The target is an iron(III) transport system ATP-binding protein from Streptosporangium subroseum.

Target sequence: MRSNSSATRYRTTAIFGDAVLLPAVITGHTARCALGALTVRGEPAQGPAQVLIRPEQIEILDDGTGVPAVVGTVTYFGHDATVDLTIQPHGPDITARVGGTRTPCPGTPVHLAVNGLVTAFAERET

Starting nanobody, numbered sequentially: DVQLQASGGGSVQAGGSLRLSCVASQNILSFVFSGWYRQVPGSQRERVALIDSPPEIYAGSVEGRFTISRDNAKNSIYLQMNNLKPEDSAVYYCRASYFLFYWGQGTQVTVSS

Co-folded model of the target and the binder:
């Protein structure tokens, strides 16, 4: 089985962002999602939702805290890089954007956290 | 990689009860929210009940009659449906929310007058 739920995932190859839209539950200003407890900007509606996470918000950690992933392709753009990550054990591929001097090696197991505020959207029924 | 298996549907007279079960192949039901949806042919799928969305959320038409519950040890959620009415007839689908939205295949519930 593959992650083929096209209604809830997108990646564009021709633009600068590889944002991820994840299911979440909002209580106060906290969104609980598969990438952890995240802080939501503004005054979000409570309960079922989705949250948008941008590649630059994904931090790759080496201290064993966070969501496990494996490094895939690293693509360099001079002063920064994109890092493709396969969420373990059953998650999708996502993309982080990191500084060029802090790129991990392909195939390396890592852990992920999300920095900064996220934006919440209404739950999509389809 | 993740599969949801719904069961427990069937035919019942109005006023009767059924209990639906949904078993996940992975331990994913307690992280975000999960629930039951239903669909009548020709209509859009409607939300029936959600758990782990504190408080639990029920469609107005089923509140007081349906109860959702979860058993983490069995990777399962359940829908207890009491005082069933003909308008409750539908295919019932479970859905889990984790990194993606995952759907079960559905189980038919038919309520006769």
């Amino acid at each position: 089985m593959r992650s083929n739920s096209s209604a809830t995932r997108y990646r564009t190859t021709a633009i600068f962002g590889d944002a991820v839209l994840l299911p979440a539950v909002i209580t106060g200003h906290t969104a609980r999602c598969a990438l952890g407890a995240l802080t939501v900007r503004g005054e979000p509606a409570q309960g079922p939702a989705q949250v948008l996470i941008r590649p630059e918000q994904i931090e790759i950690l080496d201290d064993g805290t966070g969501v496990p992933a494996v490094v895939g392709t690293v693509t360099y753009f001079g002063h920064d890089a994109t890092v493709d990550l396969t969420i373990q054990p059953h998650g999708p591929d996502i993309t982080a954007r990191v500084g060029g001097t802090r790129t991990p090696c392909p195939g390396t197991p890592v852990h992920l956290a999300v920095n900064g505020l996220v934006t919440a959207f209404a739950e999509r029924e389809t | 990689d993740v599969q949801l298996q719904a069961s427990g549907g069937g035919s019942v007279q109005a006023g009767g009860s059924l209990r639906l079960s949904c078993v996940a192949s992975q331990n994913i039901l307690s992280f975000v929210f999960s629930g039951w949806y239903r669909q009548v042919p020709g209509s859009q799928r409607e939300r029936v009940a959600l758990i782990d969305s504190p408080p639990e959320i029920y469609a107005g038409s089923v509140e007081g009659r349906f109860t959702i519950s979860r058993d983490n040890a069995k990777n399962s959620i359940y829908l207890q449906m009491n005082n069933l009415k003909p308008e409750d007839s539908a295919v019932y689908y479970c859905r889990a929310s984790y990194f993606l939205f995952y759907w079960g295949q559905g189980t038919q519930v038919t309520v006769s007058s």

All structures and outcomes here are computational predictions, not assay results.

The first variant, F33Y with P54E, was predicted to be strongly advantageous. In CDR1, Tyr33 kept the phenylalanine's contacts with target Val25 and Pro48, gave up Ala24, and used its hydroxyl to hydrogen-bond to target Glu123. In CDR2, Pro54 had only grazed the surface, whereas Glu54 lay against target Val25, hydrogen-bonded to Thr27 and formed a salt bridge with Arg32. Binder Tyr37 and Arg47 lost their bonds to target Glu123, while binder Phe101 gained contact with it. Both mutations were carried forward, with their separate contributions unresolved.

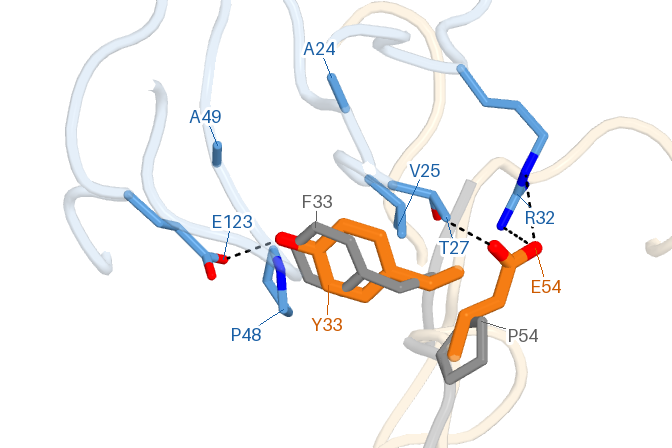
F33Y and P54E near target Val25, Arg32 and Glu123, with old side chains gray, new ones orange and target residues blue. Dashes in these pictures mark polar contacts in a single prediction; the text counts only contacts that most of the models share.

Adding Y33R, I57W and F101H sharply decreased predicted affinity. Binder Tyr33 and Ile57 had both rested on target Pro48, and binder Phe101 on target Pro23, Gln50 and Glu123. The variant could not be placed reliably, so disruption of that packing is only an inference.

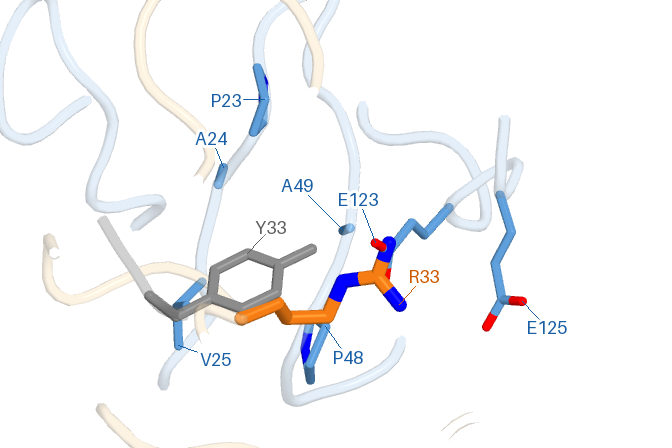
Y33R overlaid on the earlier pose, near target Val25, Pro48 and Glu123.

In CDR3, Y98R, L100G and F101L were predicted to be very damaging. Leu100 had contributed little contact, but the other mutations removed aromatic rings from target Ala34 and Pro23. Those losses may have mattered, although no dependable binding geometry emerged.

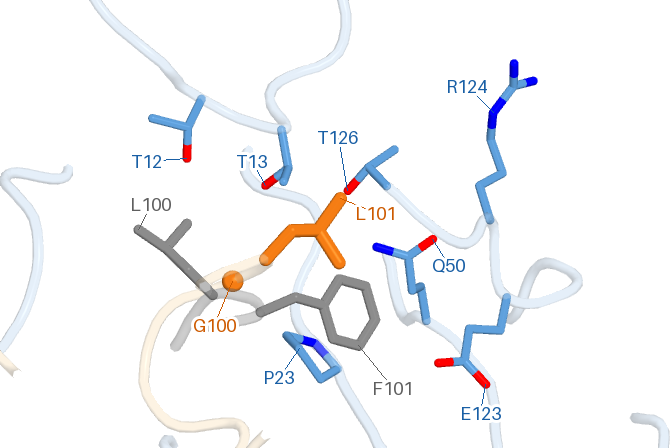
F101L and L100G overlaid on the earlier pose, near target Pro23 and Gln50.

Predicted affinity was also far lower with R95G, Y98R and F99M. Glycine could not reproduce binder Arg95's salt bridge to target Glu123, and methionine replaced a ring nestled among target Leu22, Ala34, Leu35, Ile87 and Pro92. The new contacts were uncertain.

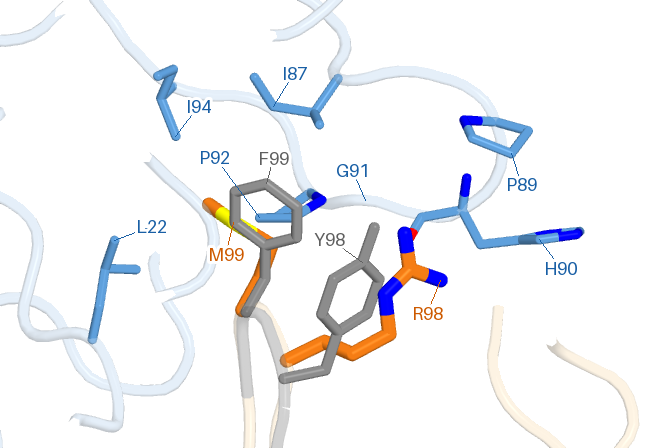
F99M and Y98R overlaid on the earlier pose, near target Leu22, Ile87 and Pro92.

V32M, Y98W and Y102E were expected to reduce affinity greatly. Binder Val32 had fitted against target Ala24 and Cys33, with a backbone hydrogen bond to Arg32, while binder Tyr98 touched target Ala34. Larger side chains may have crowded this stretch, but there was no trustworthy complex to check.

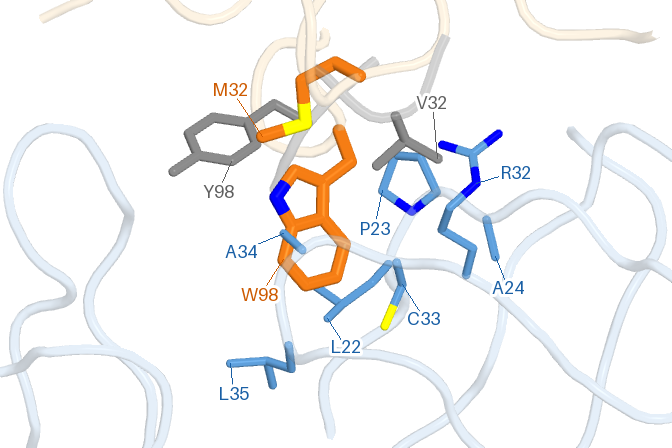
Y98W and V32M overlaid on the earlier pose, near target Ala24, Cys33 and Ala34.

With R95N and F101I, predicted affinity decreased steeply. Both original residues had contacted target Glu123. The new arrangement was unresolved, but a short, neutral asparagine and a branched isoleucine were plausibly poor substitutes for a salt bridge and a flat ring.

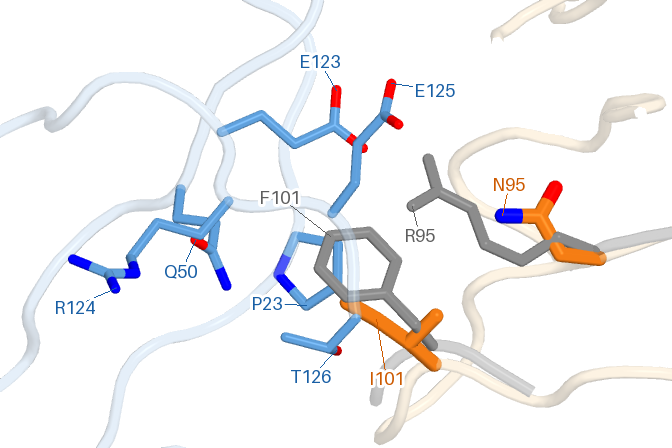
F101I and R95N overlaid on the earlier pose, near target Pro23 and Glu123.

The combination of F31D, D52Q and F101R was predicted to be highly damaging. Binder Phe31 had brushed target Arg32, and binder Asp52 had made a backbone hydrogen bond with it. Exchanging the ring on target Pro23 for a charged chain was another possible cost, and without a reliable structure none could be singled out.

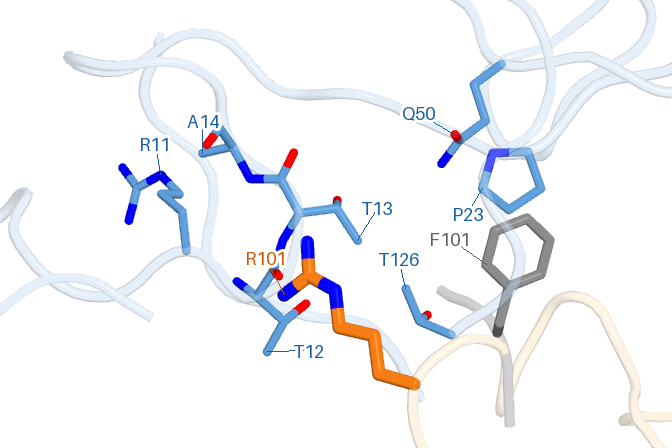
F101R overlaid on the earlier pose, near target Pro23, Gln50 and Thr126.

Y33V, L100S and F101D gave much lower predicted affinity. Valine could not supply binder Tyr33's hydrogen bond to target Glu123, and aspartate may have repelled that same glutamate. Where this binder would sit remained unclear.

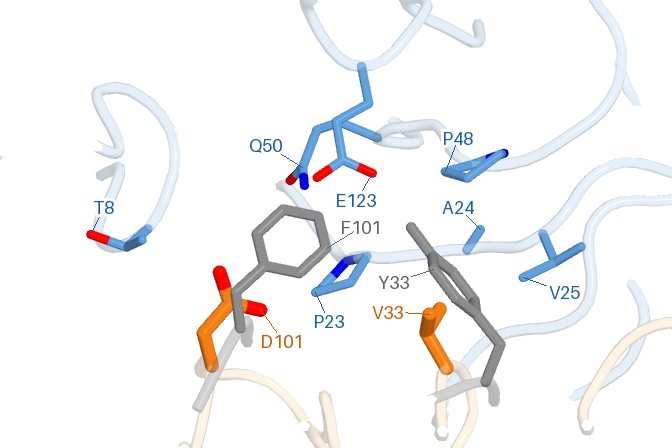
Y33V and F101D near target Pro23, Pro48 and Glu123.

Next came S97A, L100G and F101Y, which were expected to enhance affinity. The binder shifted, with Ala97 still against target Pro23 and Gly100 making only slight contact. Tyr101 retained the ring's contacts with target Pro23, Gln50 and Glu123, reached Tyr10 and added a hydrogen bond to Glu123. Keeping the ring while adding a donor is an attractive explanation, though that mutation was not isolated. All three joined F33Y and P54E in the best design so far.

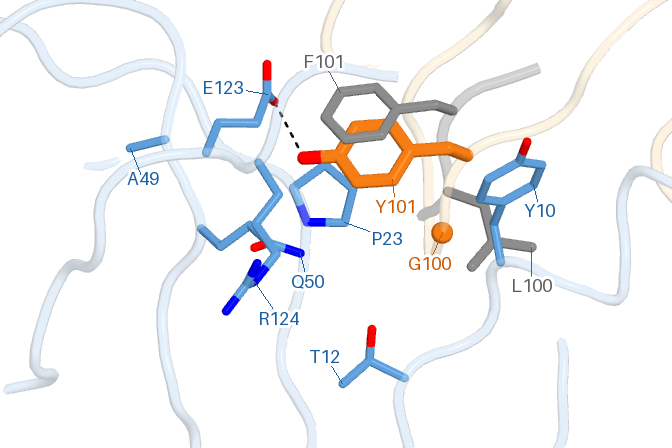
F101Y and L100G near target Tyr10, Pro23 and Glu123.

On that background, E54Q and G100A were predicted to be tolerated, with no gain, and were not kept. Gln54 preserved the hydrogen bond to target Thr27 but lost the Arg32 salt bridge and Val25 contact, while Ala100 merely skimmed target Pro23. The salt bridge therefore seemed dispensable.

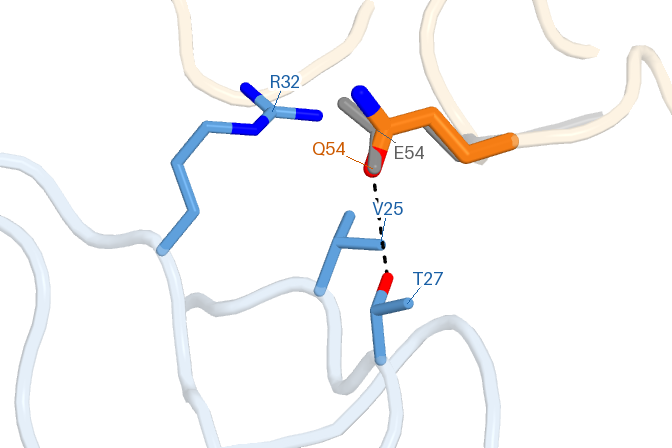
E54Q near target Val25, Thr27 and Arg32.

Predicted affinity decreased with E54K and F99S. Lys54 made no lasting contact. Ser99 hydrogen-bonded to target Arg9 but kept only Pro92 of the hydrophobic patch that phenylalanine had covered. The binder moved, bringing its Tyr98 against target His90 and Gly91, apparently without making up the difference. Lost hydrophobic burial was a likely cause, although a lysine near target Arg32 could also have contributed.

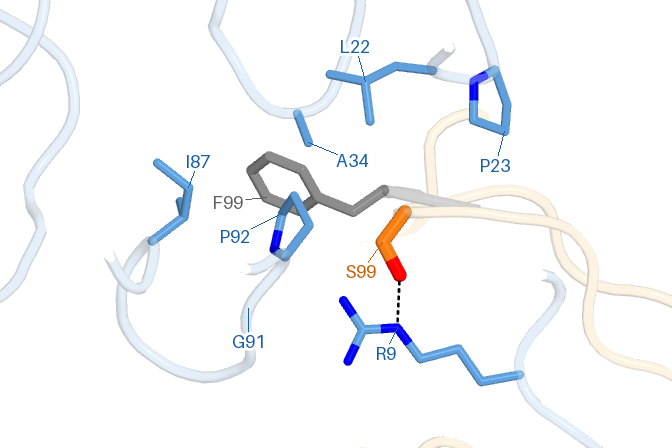
F99S near target Arg9, Leu22, Ile87 and Pro92.

F99W with Y102P was predicted to be severely damaging, and no reliable complex was obtained. Tryptophan put a larger ring at the hydrophobic patch. Binder Tyr102 had no steady target contact to lose, but proline restricts the backbone and might have distorted CDR3.

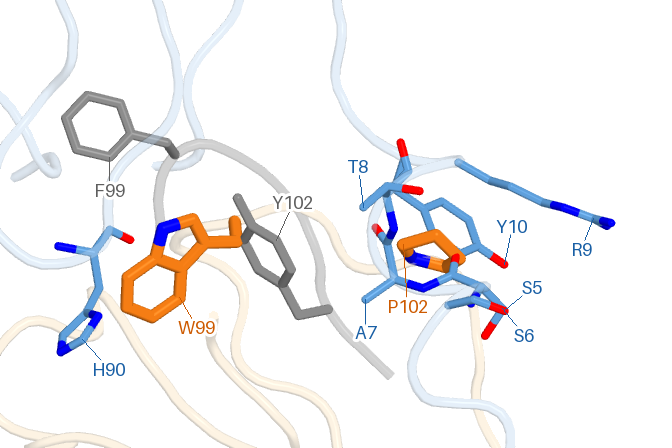
F99W and Y102P overlaid on the earlier pose, near target Arg9, Tyr10 and His90.

D52S, E54D and P55I left predicted affinity about the same. Ser52 lost the backbone hydrogen bond to target Arg32, while Asp54 kept only the salt bridge. In the shifted complex, binder Ile55 met target Val25, binder Leu50 met target Pro48, and binder Arg95 paired with target Glu125. Gains and losses may have cancelled, and the best design so far stayed in place.

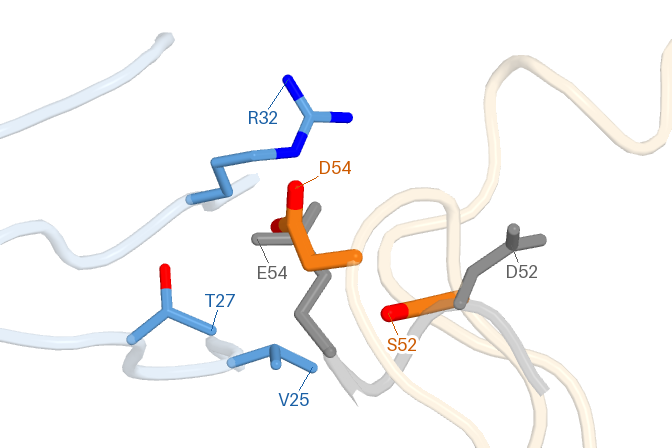
E54D and D52S near target Val25, Thr27 and Arg32, with the old binder overlaid on the new pose.

A large reduction in affinity was expected from A97W, G100M and Y101I. Two small residues became bulky beside target Pro23, and binder position 101 lost its ring and hydroxyl. Either crowding or lost contacts could explain it, since the binder's placement was uncertain.

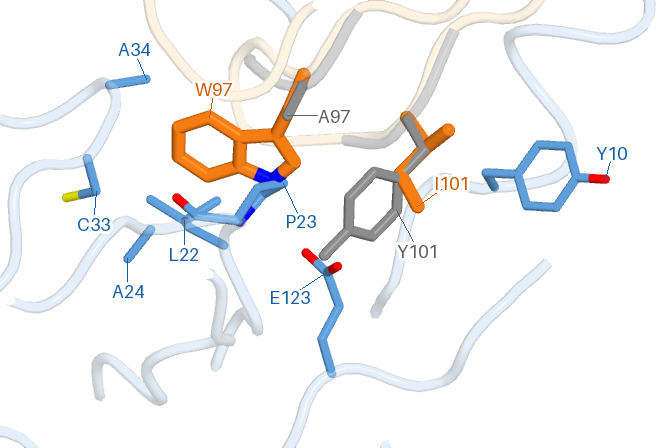
Y101I and A97W overlaid on the earlier pose, near target Tyr10, Pro23 and Glu123.

For Y101N with Y102K, predicted affinity was far lower. The new contacts could not be established, but asparagine was probably too small to span target Tyr10, Pro23, Gln50 and Glu123 as tyrosine had.

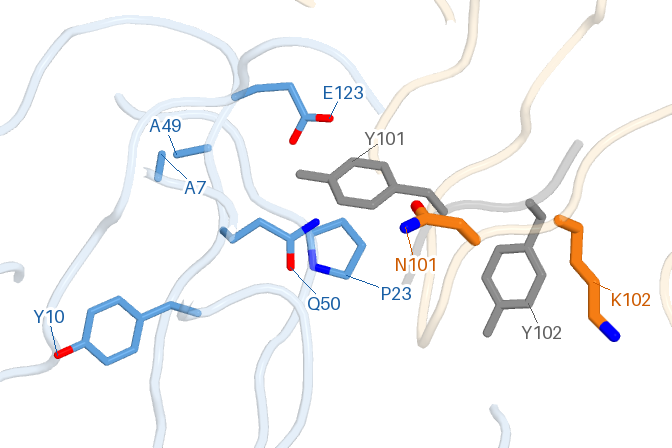
Y101N and Y102K near target Tyr10, Pro23 and Gln50.

G100D and Y101I were likewise predicted to be very damaging. Ile101 touched target Pro23 and Thr126 but lost Tyr10, Gln50 and the hydrogen bond to Glu123, while Asp100 only grazed target Arg9 and Pro23. As the binder shifted, its Glu54 also lost the bonds to target Thr27 and Arg32, suggesting that CDR3 changes could unsettle CDR2.

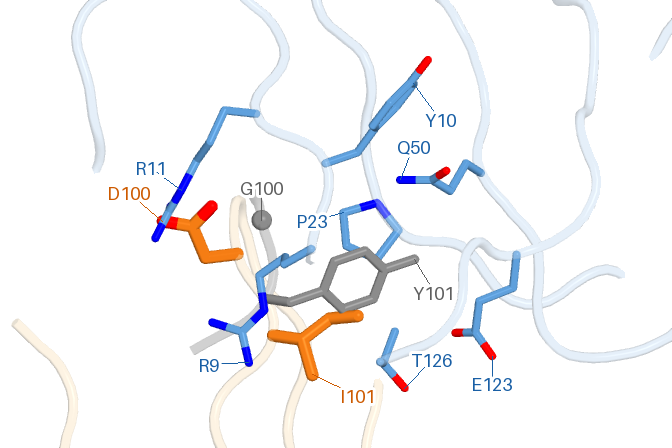
Y101I and G100D near target Arg9, Pro23 and Thr126.

Pairing Y33R with G100Q greatly decreased predicted affinity and left no dependable geometry. Arginine could in principle pair with target Glu123, but it may have been unable to replace the tyrosine ring against target Val25 and Pro48. A cost from the glutamine could not be excluded.

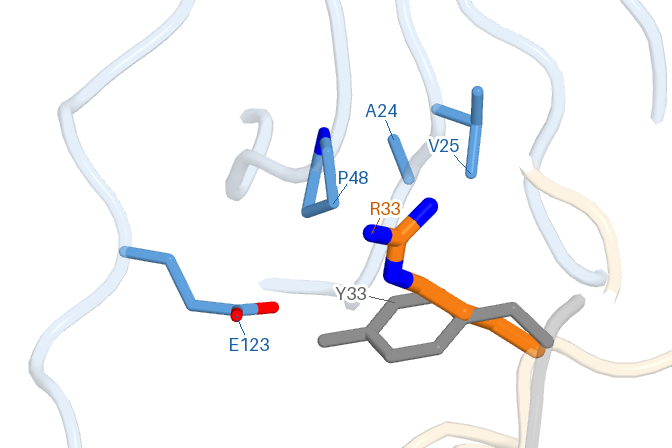
Y33R overlaid on the earlier pose, near target Ala24, Val25, Pro48 and Glu123.

Q26T, E54W and F99W were predicted to be tolerated, without improvement, and were not carried forward. Thr26 lost the contact with target His90, and Trp54 found no steady partner. With the binder repositioned, Trp99 covered the same hydrophobic patch and also reached target Val67. The patch thus seemed to accept a larger ring, pointing to Y102P as the likelier problem in the earlier F99W variant.

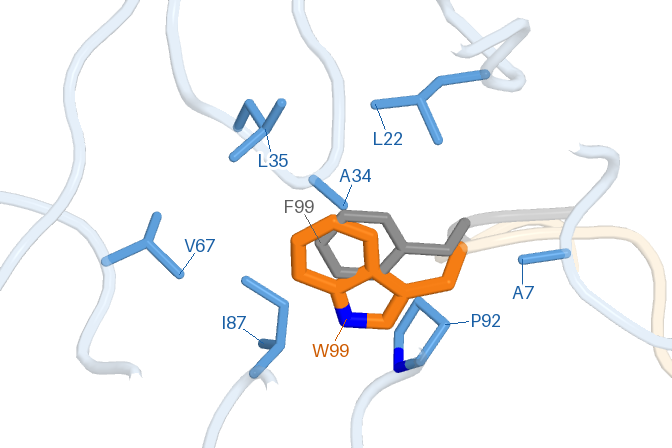
F99W near target Leu22, Leu35, Val67 and Ile87.

The best design overall carried F33Y, P54E, S97A, L100G and F101Y, and its predicted affinity was far higher than that of the starting nanobody.

Final sequence: DVQLQASGGGSVQAGGSLRLSCVASQNILSFVYSGWYRQVPGSQRERVALIDSEPEIYAGSVEGRFTISRDNAKNSIYLQMNNLKPEDSAVYYCRAAYFGYYWGQGTQVTVSS

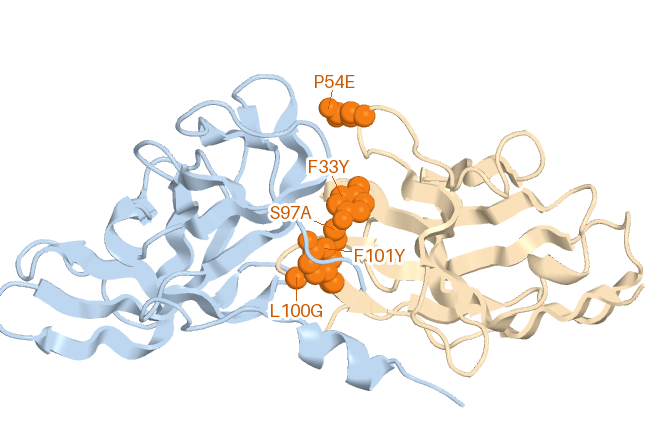
The final complex, with the target pale blue, the binder pale orange and side chains that differ from the start as orange spheres.

For this target, the predictions favored tyrosines at binder positions 33 and 101, each combining ring packing with a hydrogen bond to target Glu123, alongside a salt bridge from binder Arg95. They also favored a large aromatic at binder position 99, phenylalanine or apparently tryptophan, against target Leu22, Ala34, Leu35, Ile87 and Pro92. Compact residues suited binder positions 32 and 97, and glycine or alanine suited 100. CDR2 was more forgiving, with position 54 accepting acidic, neutral and aromatic side chains.

Because the mutations came in groups, these preferences remain inferences. The predictions argued against replacing the tyrosines at 33 and 101 with charged, aliphatic or small polar residues, removing Arg95, putting a small polar residue at 99, and probably introducing proline at 102.